How does a protein grip a patch of loops that mixes charged side chains, small nonpolar surfaces and exposed backbone? Charges need partners, nonpolar groups need cover, and any polar group that gives up water needs a hydrogen bond in return. That is the problem posed by this site on a transposase family protein from Limosilactobacillus reuteri, and the binder facing it is a 126-residue nanobody.

Target sequence: MDNDTRTLLNLTDPHLNFPHHWLKYKTIKKVRLAQISCTLSYTPRACPNCGVINRGQILKYGFYQAKHKYGQFRAQPLMLLVKTQRFQCPDCHTTFNATSYLF

Starting nanobody: QVQLVESGGGLVQAGGSLRLSCAASGRTFSIYEMGWFRQAPGKEREIVGAIDWKSGRTYYADSVRGRVTISRDYAQNTVYLQMNSLKPEDTAVYYCAAATNPPLDTLDWEKYYDYWGQGTQVTVSS

Predicted starting complex, target first:
């Protein structure tokens, strides 16, 4: 995804990474919609549940496929398909997802 | 430009308690986060814990959780480190630090902080 398109769609979170084939169109229940695929991942500073500081002990714990309605793209409804990094805190044994201020 | 002055260090018996204070002055409105660090002889400086300045949310290293509490007096621009159940391995120079930039995506907590106090010695005897 080029910088102009990213700016136009307000997809400015640097933790979003877009594959080569990031745009697809699909018809679901007789409605054509645009789908943009990306991955959301970062190194969390602390566990959001217990507050323990991450010193390298918070584990990556697979991915969660999130779907977000994100307005329109070229007059069609836009869905973001976000491969969201999951984490596990070893201290409190909870899991949590990466987050973005865009959603 | 932020200046930080620690106080409250000293000699304490194992199992005892100590409260450190850090008074901030200067452009304190620019502070995002305050942190406590410590450096034992021959070891790298390590984070003890941090407090988000506006929300008051606290974060602690796993090595000290349950034994330390960070609090703040927002009106006095002062942060505290309450340490309980002290052990000889807690012997270190303790530093107060302030961050005046938004958090970065890094495990190097020390690089986030741009202002530092002089340090205060804590010695825990057996």
């Amino acid at each position: 995804m080029d910088n102009d398109t990213r700016t136009l769609l307000n997809l400015t979170d640097p933790h979003l990474n877009f594959p080569h084939h990031w745009l697809k169109y699909k018809t679901i229940k007789k409605v054509r919609l645009a789908q943009i695929s990306c991955t959301l991942s970062y190194t969390p500073r602390a566990c959001p549940n217990c507050g323990v500081i991450n010193r390298g002990q918070i584990l990556k714990y697979g991915f969660y496929q999130a779907k977000h309605k994100y307005g329109q793209f070229r007059a069609q409804p836009l869905m973001l398909l976000v491969k969201t990094q999951r984490f596990q805190c070893p201290d409190c044994h909870t899991t949590f997802n990466a987050t973005s201020y865009l959603f | 430009q932020v200046q930080l002055v620690e106080s409250g260090g000293g000699l304490v018996q194992a199992g005892g308690s100590l409260r450190l204070s850090c008074a901030a002055s200067g452009r304190t409105f620019s502070i995002y986060e305050m942190g406590w660090f410590r450096q034992a002889p021959g070891k790298e400086r390590e984070i003890v814990g941090a407090i988000d300045w506006k929300s008051g949310r606290t974060y602690y290293a796993d090595s000290v959780r349950g034994r330390v509490t960070i609090s703040r007096d927002y009106a006095q621009n002062t942060v505290y480190l309450q340490m309980n159940s002290l052990k000889p391995e807690d012997t270190a120079v303790y530093y107060c630090a302030a961050a005046t930039n938004p958090p970065l995506d890094t495990l190097d907590w020390e690089k986030y902080y741009d202002y530092w106090g002089q340090g205060t010695q804590v010695t825990v005897s057996s």

Numbering runs sequentially along each chain, without an antibody scheme, and CDR1, CDR2 and CDR3 are the nanobody's variable loops. Every structure here is a model, and every verdict on binding is a prediction from the modeled interface, not a measurement. Each candidate is built on and compared with the working design, the best so far.

## Candidate 1: position 59

Changing tyrosine 59 to asparagine in CDR2 makes computed binding go down. The tyrosine ring lies against the target's Ala46, Gly51 and Ile53, and a short polar amide is probably a poor cover for that nonpolar surface. The variant cannot be placed reliably, so its own contacts are unknown.

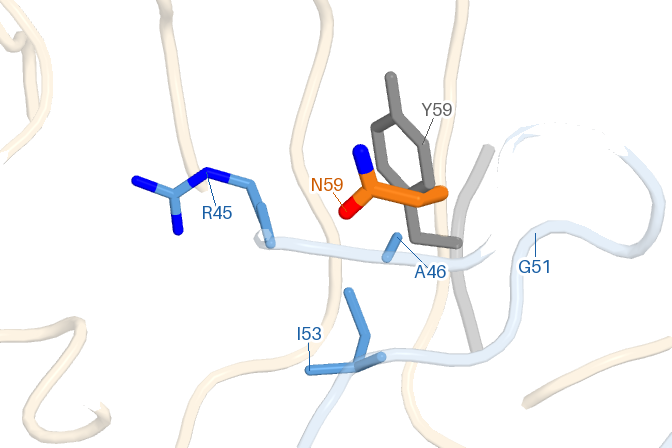
Tyrosine 59 to asparagine near Arg45, Ala46, Gly51 and Ile53, with the old side chain gray, the new one orange and target residues blue. Dashes in these pictures mark polar contacts in a single prediction; the discussion ignores those that don't recur across predictions.

## Candidate 2: position 109

With tryptophan 109 to arginine in CDR3, the design ranks far lower. The tryptophan rests against the target's Arg45 and Ile53 and hydrogen-bonds to the backbone of Asn54. No dependable model of the new complex emerges, but losing a broad ring while bringing positive charge toward Arg45 is plausibly a double penalty.

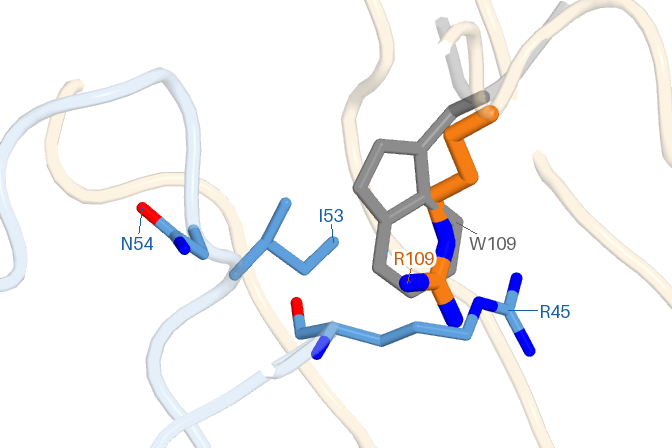
Tryptophan 109 to arginine, overlaid on the earlier pose, with target Arg45, Ile53 and Asn54.

## Candidate 3: position 57

Substituting arginine 57 to valine in CDR2 gives a candidate that is inferior by the score. The arginine donates a hydrogen bond to the backbone of target Pro48. Valine has no side-chain donor and much less reach, which may explain the drop, although its placement is uncertain.

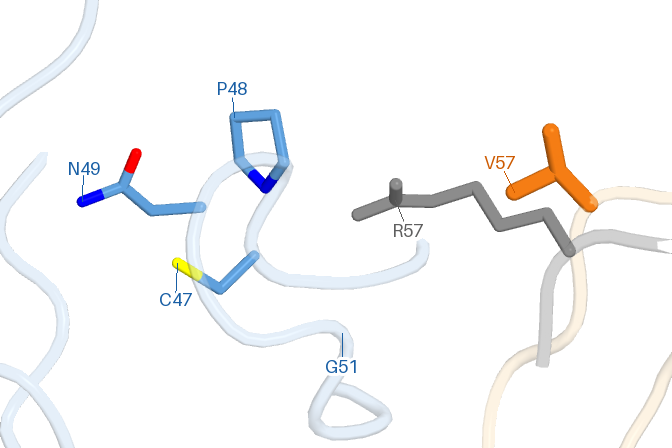
Arginine 57 to valine beside target Cys47, Pro48, Asn49 and Gly51.

## Candidate 4: position 106

Threonine 106 to valine, in CDR3, leaves computed binding about level. The swap replaces a hydroxyl with a methyl, and neither residue keeps steady contact with the target. A salt bridge appears elsewhere, between the binder's Asp62 and the target's Arg55, without a net benefit. The starting sequence remains the working design.

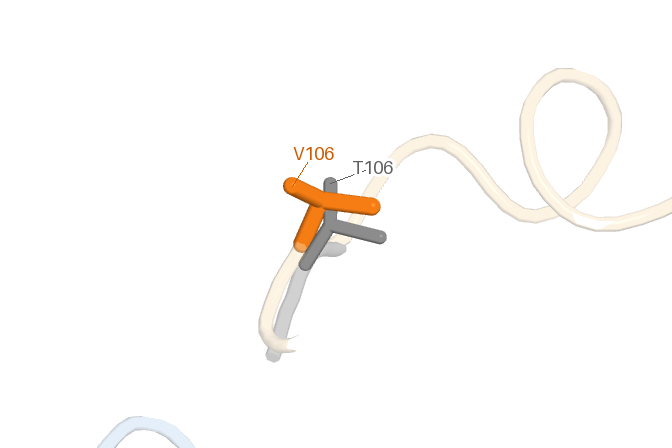
Threonine 106 to valine, with no target residue near enough to draw.

## Candidate 5: positions 59 and 105

Combining tyrosine 59 to phenylalanine in CDR2 with aspartate 105 to lysine in CDR3 yields about the same rank. Phe59 covers the same target residues as tyrosine, suggesting that the ring matters more than its hydroxyl.

Asp105 touches the target's Tyr42 and Thr43 and hydrogen-bonds to His15 and the Thr43 backbone. Lys105 gives up those bonds and leans on His15 and Tyr42. The Asp62 bridge appears again, and the binder's Trp109 shifts its backbone partner from Asn54 to Arg45. Gains and losses may cancel, and neither substitution is kept.

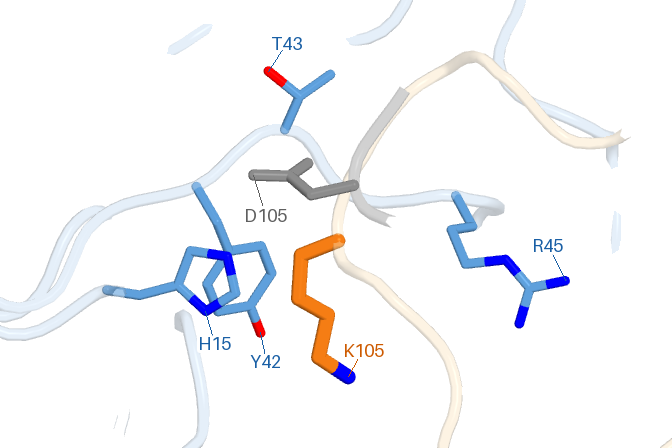
Aspartate 105 to lysine among target His15, Tyr42, Thr43 and Arg45.

## Candidate 6: positions 33 and 105

Computed binding goes down sharply with glutamate 33 to tyrosine in CDR1 plus aspartate 105 to alanine. Glu33 forms a salt bridge with target Arg45, which a neutral tyrosine cannot replace, while alanine lacks the reach and polarity of Asp105. The modeled arrangement is unreliable, and either loss could be responsible.

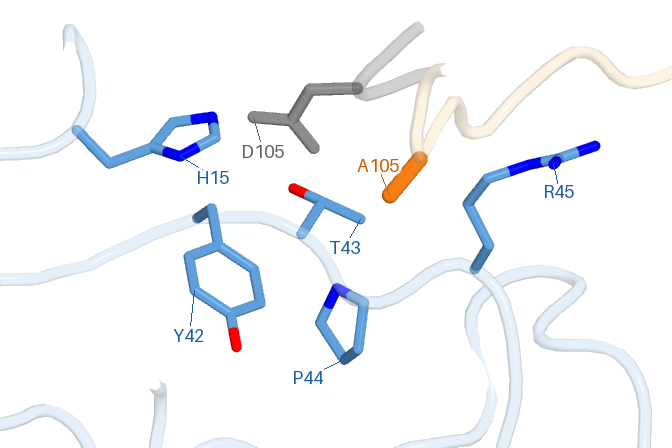
Aspartate 105 to alanine, overlaid on the earlier pose, with target His15, Tyr42, Thr43, Pro44 and Arg45.

## Candidate 7: position 103

The CDR3 substitution proline 103 to leucine is roughly equivalent by the score. Proline sits against the target's Arg45, whereas leucine meets the target's Pro14. One nonpolar contact seems to stand in for another, and the working design keeps its proline.

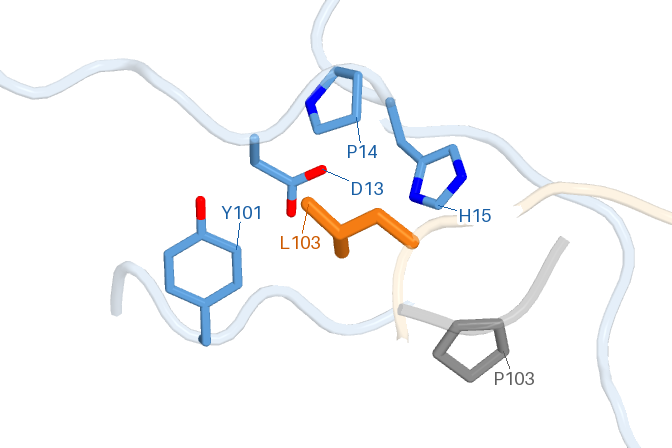
Proline 103 to leucine, with the old binder overlaid on the new pose, near target Asp13, Pro14, His15 and Tyr101.

## Candidate 8: position 33

On its own, glutamate 33 to arginine ranks far lower. The acid that pairs with target Arg45 becomes a positive group, so attraction presumably turns into repulsion. The model cannot settle on a trustworthy complex.

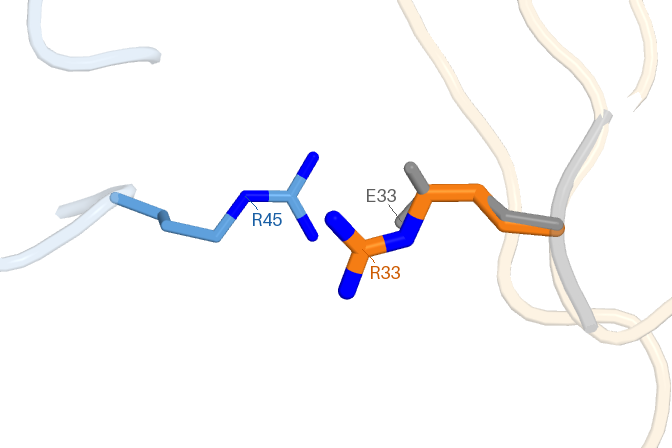
Glutamate 33 to arginine, overlaid on the earlier pose, with target Arg45.

## Candidate 9: positions 33 and 112

Glutamate 33 to aspartate, together with tyrosine 112 to histidine in CDR3, barely moves computed binding. The shorter acid keeps the salt bridge and also nestles against target Arg45. His112 only grazes that arginine, which Tyr112 lies against, while the binder's Leu107 gains contact with target Arg55. Charge appears to matter more than length at position 33, but the pair is not adopted.

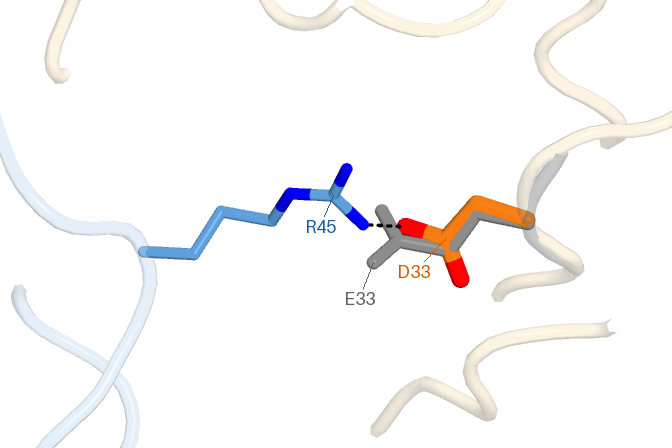
Glutamate 33 to aspartate, with the old binder overlaid on the new pose, beside target Arg45.

## Candidate 10: positions 105 and 109

Pairing aspartate 105 to glutamate with tryptophan 109 to phenylalanine proves inferior by the score. Both look conservative, yet a longer acid may misalign the hydrogen bonds to the target's His15 and Thr43, and phenylalanine has a smaller ring and no NH to offer the Asn54 backbone. With the pose in doubt and the changes made together, neither can be singled out.

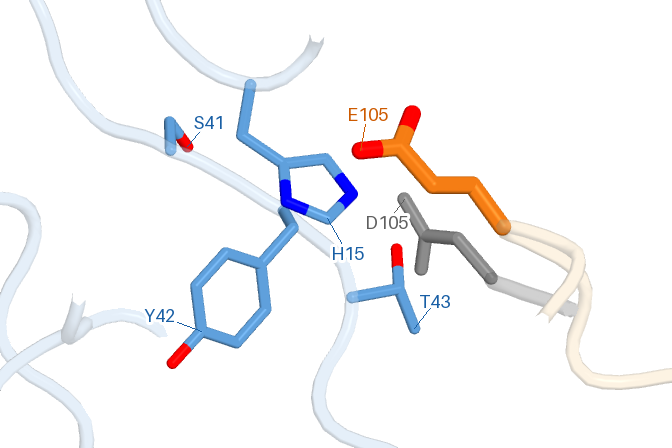
Aspartate 105 to glutamate near target His15, Ser41, Tyr42 and Thr43.

## Candidate 11: position 107

With leucine 107 to proline in CDR3, computed binding goes up. Leucine touches the target's Thr43 and Asn54, while proline retains only Thr43, and the binder's Asp105 loses its bond to the Thr43 backbone. The Asp62 bridge and the Trp109 switch to the Arg45 backbone both return, but they also occur in candidate 5 without a gain.

The contacts therefore do not explain the result well. Proline restricts backbone motion and may help hold the loop in a suitable shape. This becomes the working design.

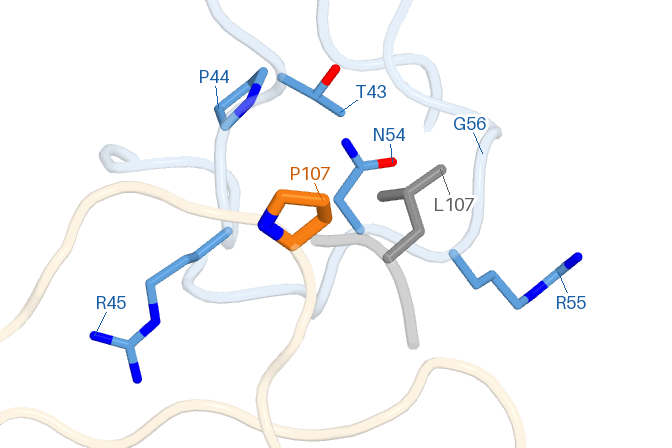
Leucine 107 to proline with target Thr43, Pro44, Arg45, Asn54, Arg55 and Gly56.

## Candidate 12: position 112

Tyrosine 112 to aspartate ranks higher. The ring that rests against target Arg45 gives way to a carboxylate that forms a salt bridge with it. Arginine's broad, positive tip can engage several partners, so it likely welcomes another acid alongside the binder's Glu33. Asp112 is carried forward.

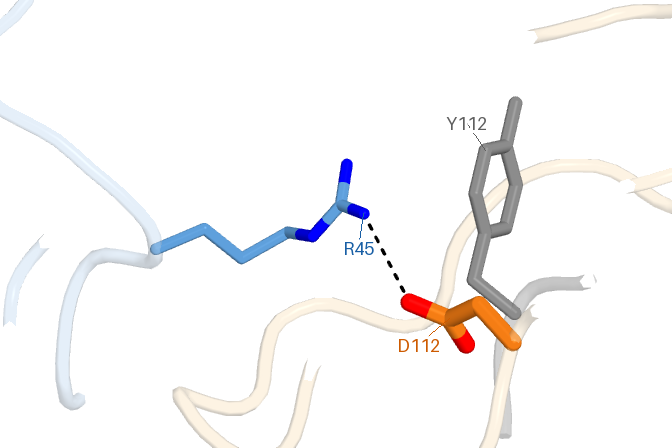
Tyrosine 112 to aspartate beside target Arg45.

## Candidate 13: positions 104 and 107

Making leucine 104 to threonine and proline 107 to arginine, both in CDR3, leaves the rank essentially unchanged. Leu104 only brushes target Arg45, and threonine makes no lasting contact. Arg107 extends beyond the target's Thr43 to Asn54, Arg55 and Gly56. That wider reach may be offset by lost rigidity or by like charge near Arg55. Neither change is retained.

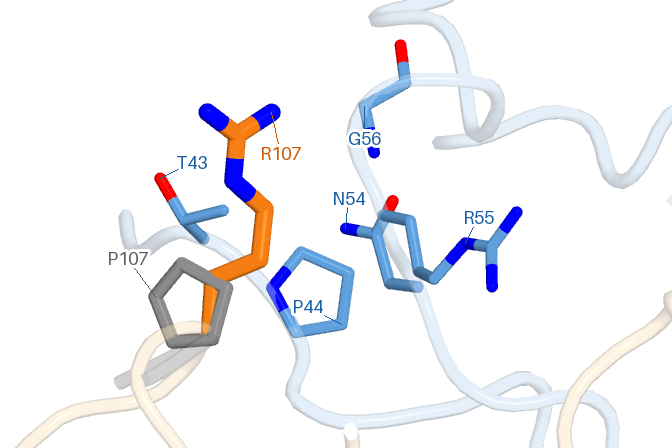
Proline 107 to arginine along target Thr43, Pro44, Asn54, Arg55 and Gly56.

## Candidate 14: positions 57 and 104

Computed binding goes down for arginine 57 to serine with leucine 104 to valine. Serine loses the hydrogen bond to the target's Pro48 backbone and finds no regular partner, while valine, like leucine, just skims Arg45. Given candidate 3, the short side chain at 57 is the likelier cause, though this pair does not prove it.

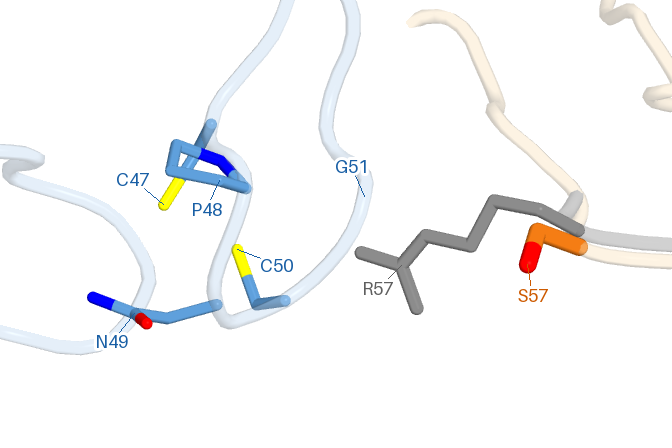
Arginine 57 to serine near target Cys47, Pro48, Asn49, Cys50 and Gly51.

## Candidate 15: positions 57 and 104

Arginine 57 to phenylalanine with leucine 104 to glycine is superior by the score. Phe57 trades the Pro48 hydrogen bond for contact with target Gly51, whose lack of a side chain leaves backbone open to a flat ring. Gly104 remains marginal to Arg45 but may let CDR3 bend differently.

In the binder's framework, Tyr60 gains contact with the target's Gly51 and Val52, and Arg65 with Asp91, while CDR3's Asp105 slips off Tyr42. The credit cannot be divided, and both substitutions enter the working design.

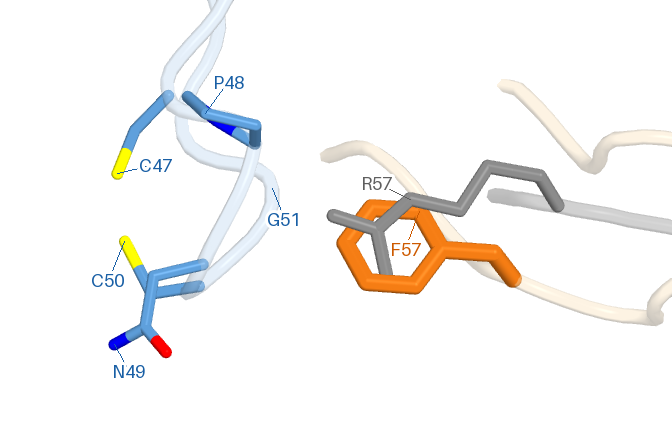
Arginine 57 to phenylalanine near target Cys47, Pro48, Asn49, Cys50 and Gly51.

## Candidate 16: positions 105 and 106

The design ranks higher with aspartate 105 to histidine and threonine 106 to serine. At this stage Asp105 touches and hydrogen-bonds to target His15. Histidine, both aromatic and polar, sits against His15 and Tyr42 and hydrogen-bonds to the backbone of Thr99.

Position 106 only grazes the target's Thr43 and Arg45 either way, and the binder's Tyr60 loses its recently gained packing. The contacts point toward histidine, but the substitutions are tested together and both are kept.

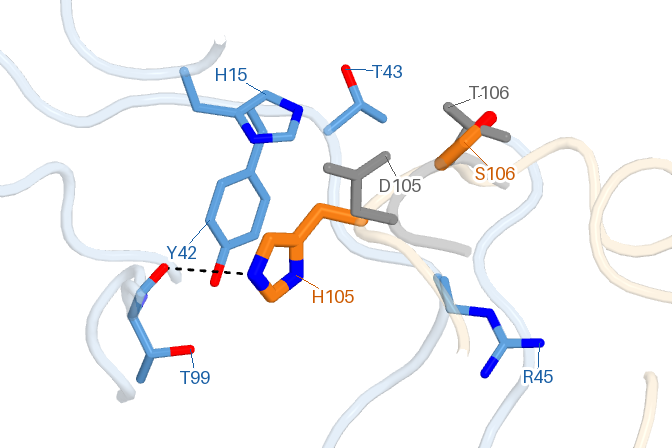
Aspartate 105 to histidine and threonine 106 to serine, with target His15, Tyr42, Thr43, Arg45 and Thr99.

## Candidate 17: position 33

Glutamate 33 to lysine sends computed binding far down. As with arginine here, a positive group replaces the partner of target Arg45, and no credible pose results. The binder's Asp112 apparently cannot compensate for that reversal.

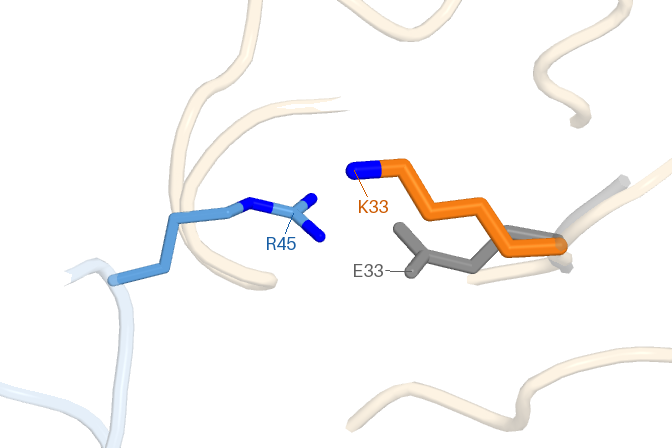
Glutamate 33 to lysine, overlaid on the earlier pose, with target Arg45.

## Candidate 18: position 105

Histidine 105 to glycine is markedly inferior by the score. The ring's contacts with the target's His15 and Tyr42 disappear along with the Thr99 hydrogen bond, leaving only glancing approaches to His15, Thr43 and Arg45. This suggests that the position needs a substantial side chain, though added loop flexibility could also contribute.

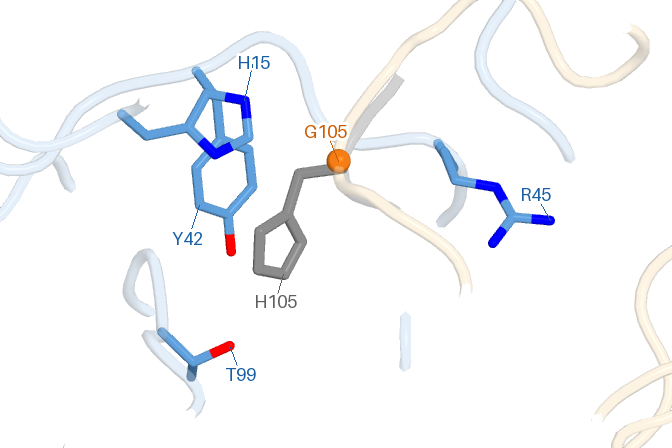
Histidine 105 to glycine with target His15, Tyr42, Arg45 and Thr99.

## Candidate 19: position 58

After threonine 58 to glutamine in CDR2, computed binding holds about steady. Both polar residues make only faint contact with target Gly51, so the extra length seems to find no use. Threonine stays.

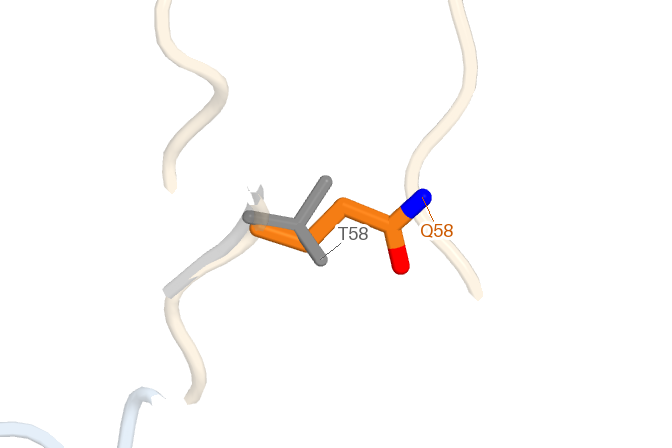
Threonine 58 to glutamine, with no target residue near enough to draw.

## What the target wants

The best design is candidate 16, carrying Phe57, Gly104, His105, Ser106, Pro107 and Asp112. It ranks far higher than the start, and its interface is predicted with confidence.

Final nanobody: QVQLVESGGGLVQAGGSLRLSCAASGRTFSIYEMGWFRQAPGKEREIVGAIDWKSGFTYYADSVRGRVTISRDYAQNTVYLQMNSLKPEDTAVYYCAAATNPPGHSPDWEKDYDYWGQGTQVTVSS

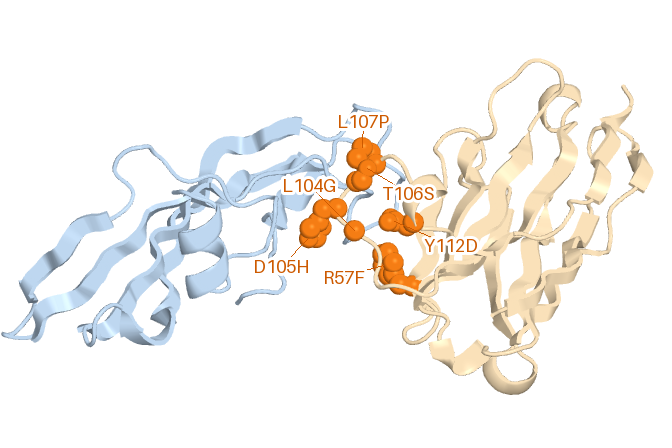
The final complex, with the target pale blue, the binder pale orange and side chains that differ from the start as orange spheres.

The predictions favor surrounding target Arg45 with acids at binder positions 33 and 112, with Trp109 against its side chain and bonded to its backbone. They favor aromatic cover for the target's Ala46, Gly51 and Ile53, supplied by a ring at 59 and helped by Trp109 and Phe57. At 105 they favor histidine, whose polar ring reaches the target's His15, Tyr42 and Thr99, and at 107 a compact proline beside Thr43.

The framework also contributes in the final model, though no candidate varies it. Binder Tyr60 pairs backbone to backbone with target Gly51 and Ile53, and binder Ile47 meets Ile53. The binder's Glu46 and Arg65 form salt bridges with Arg55 and Asp91 respectively, while its Asp62 ends up near the like charge of Asp91.

Binder positions 58, 103, 104 and 106 look more forgiving. The predictions disfavor positive charge at 33 or 109, short side chains at 57, a small polar residue at 59, and stripping away the side chain at 105.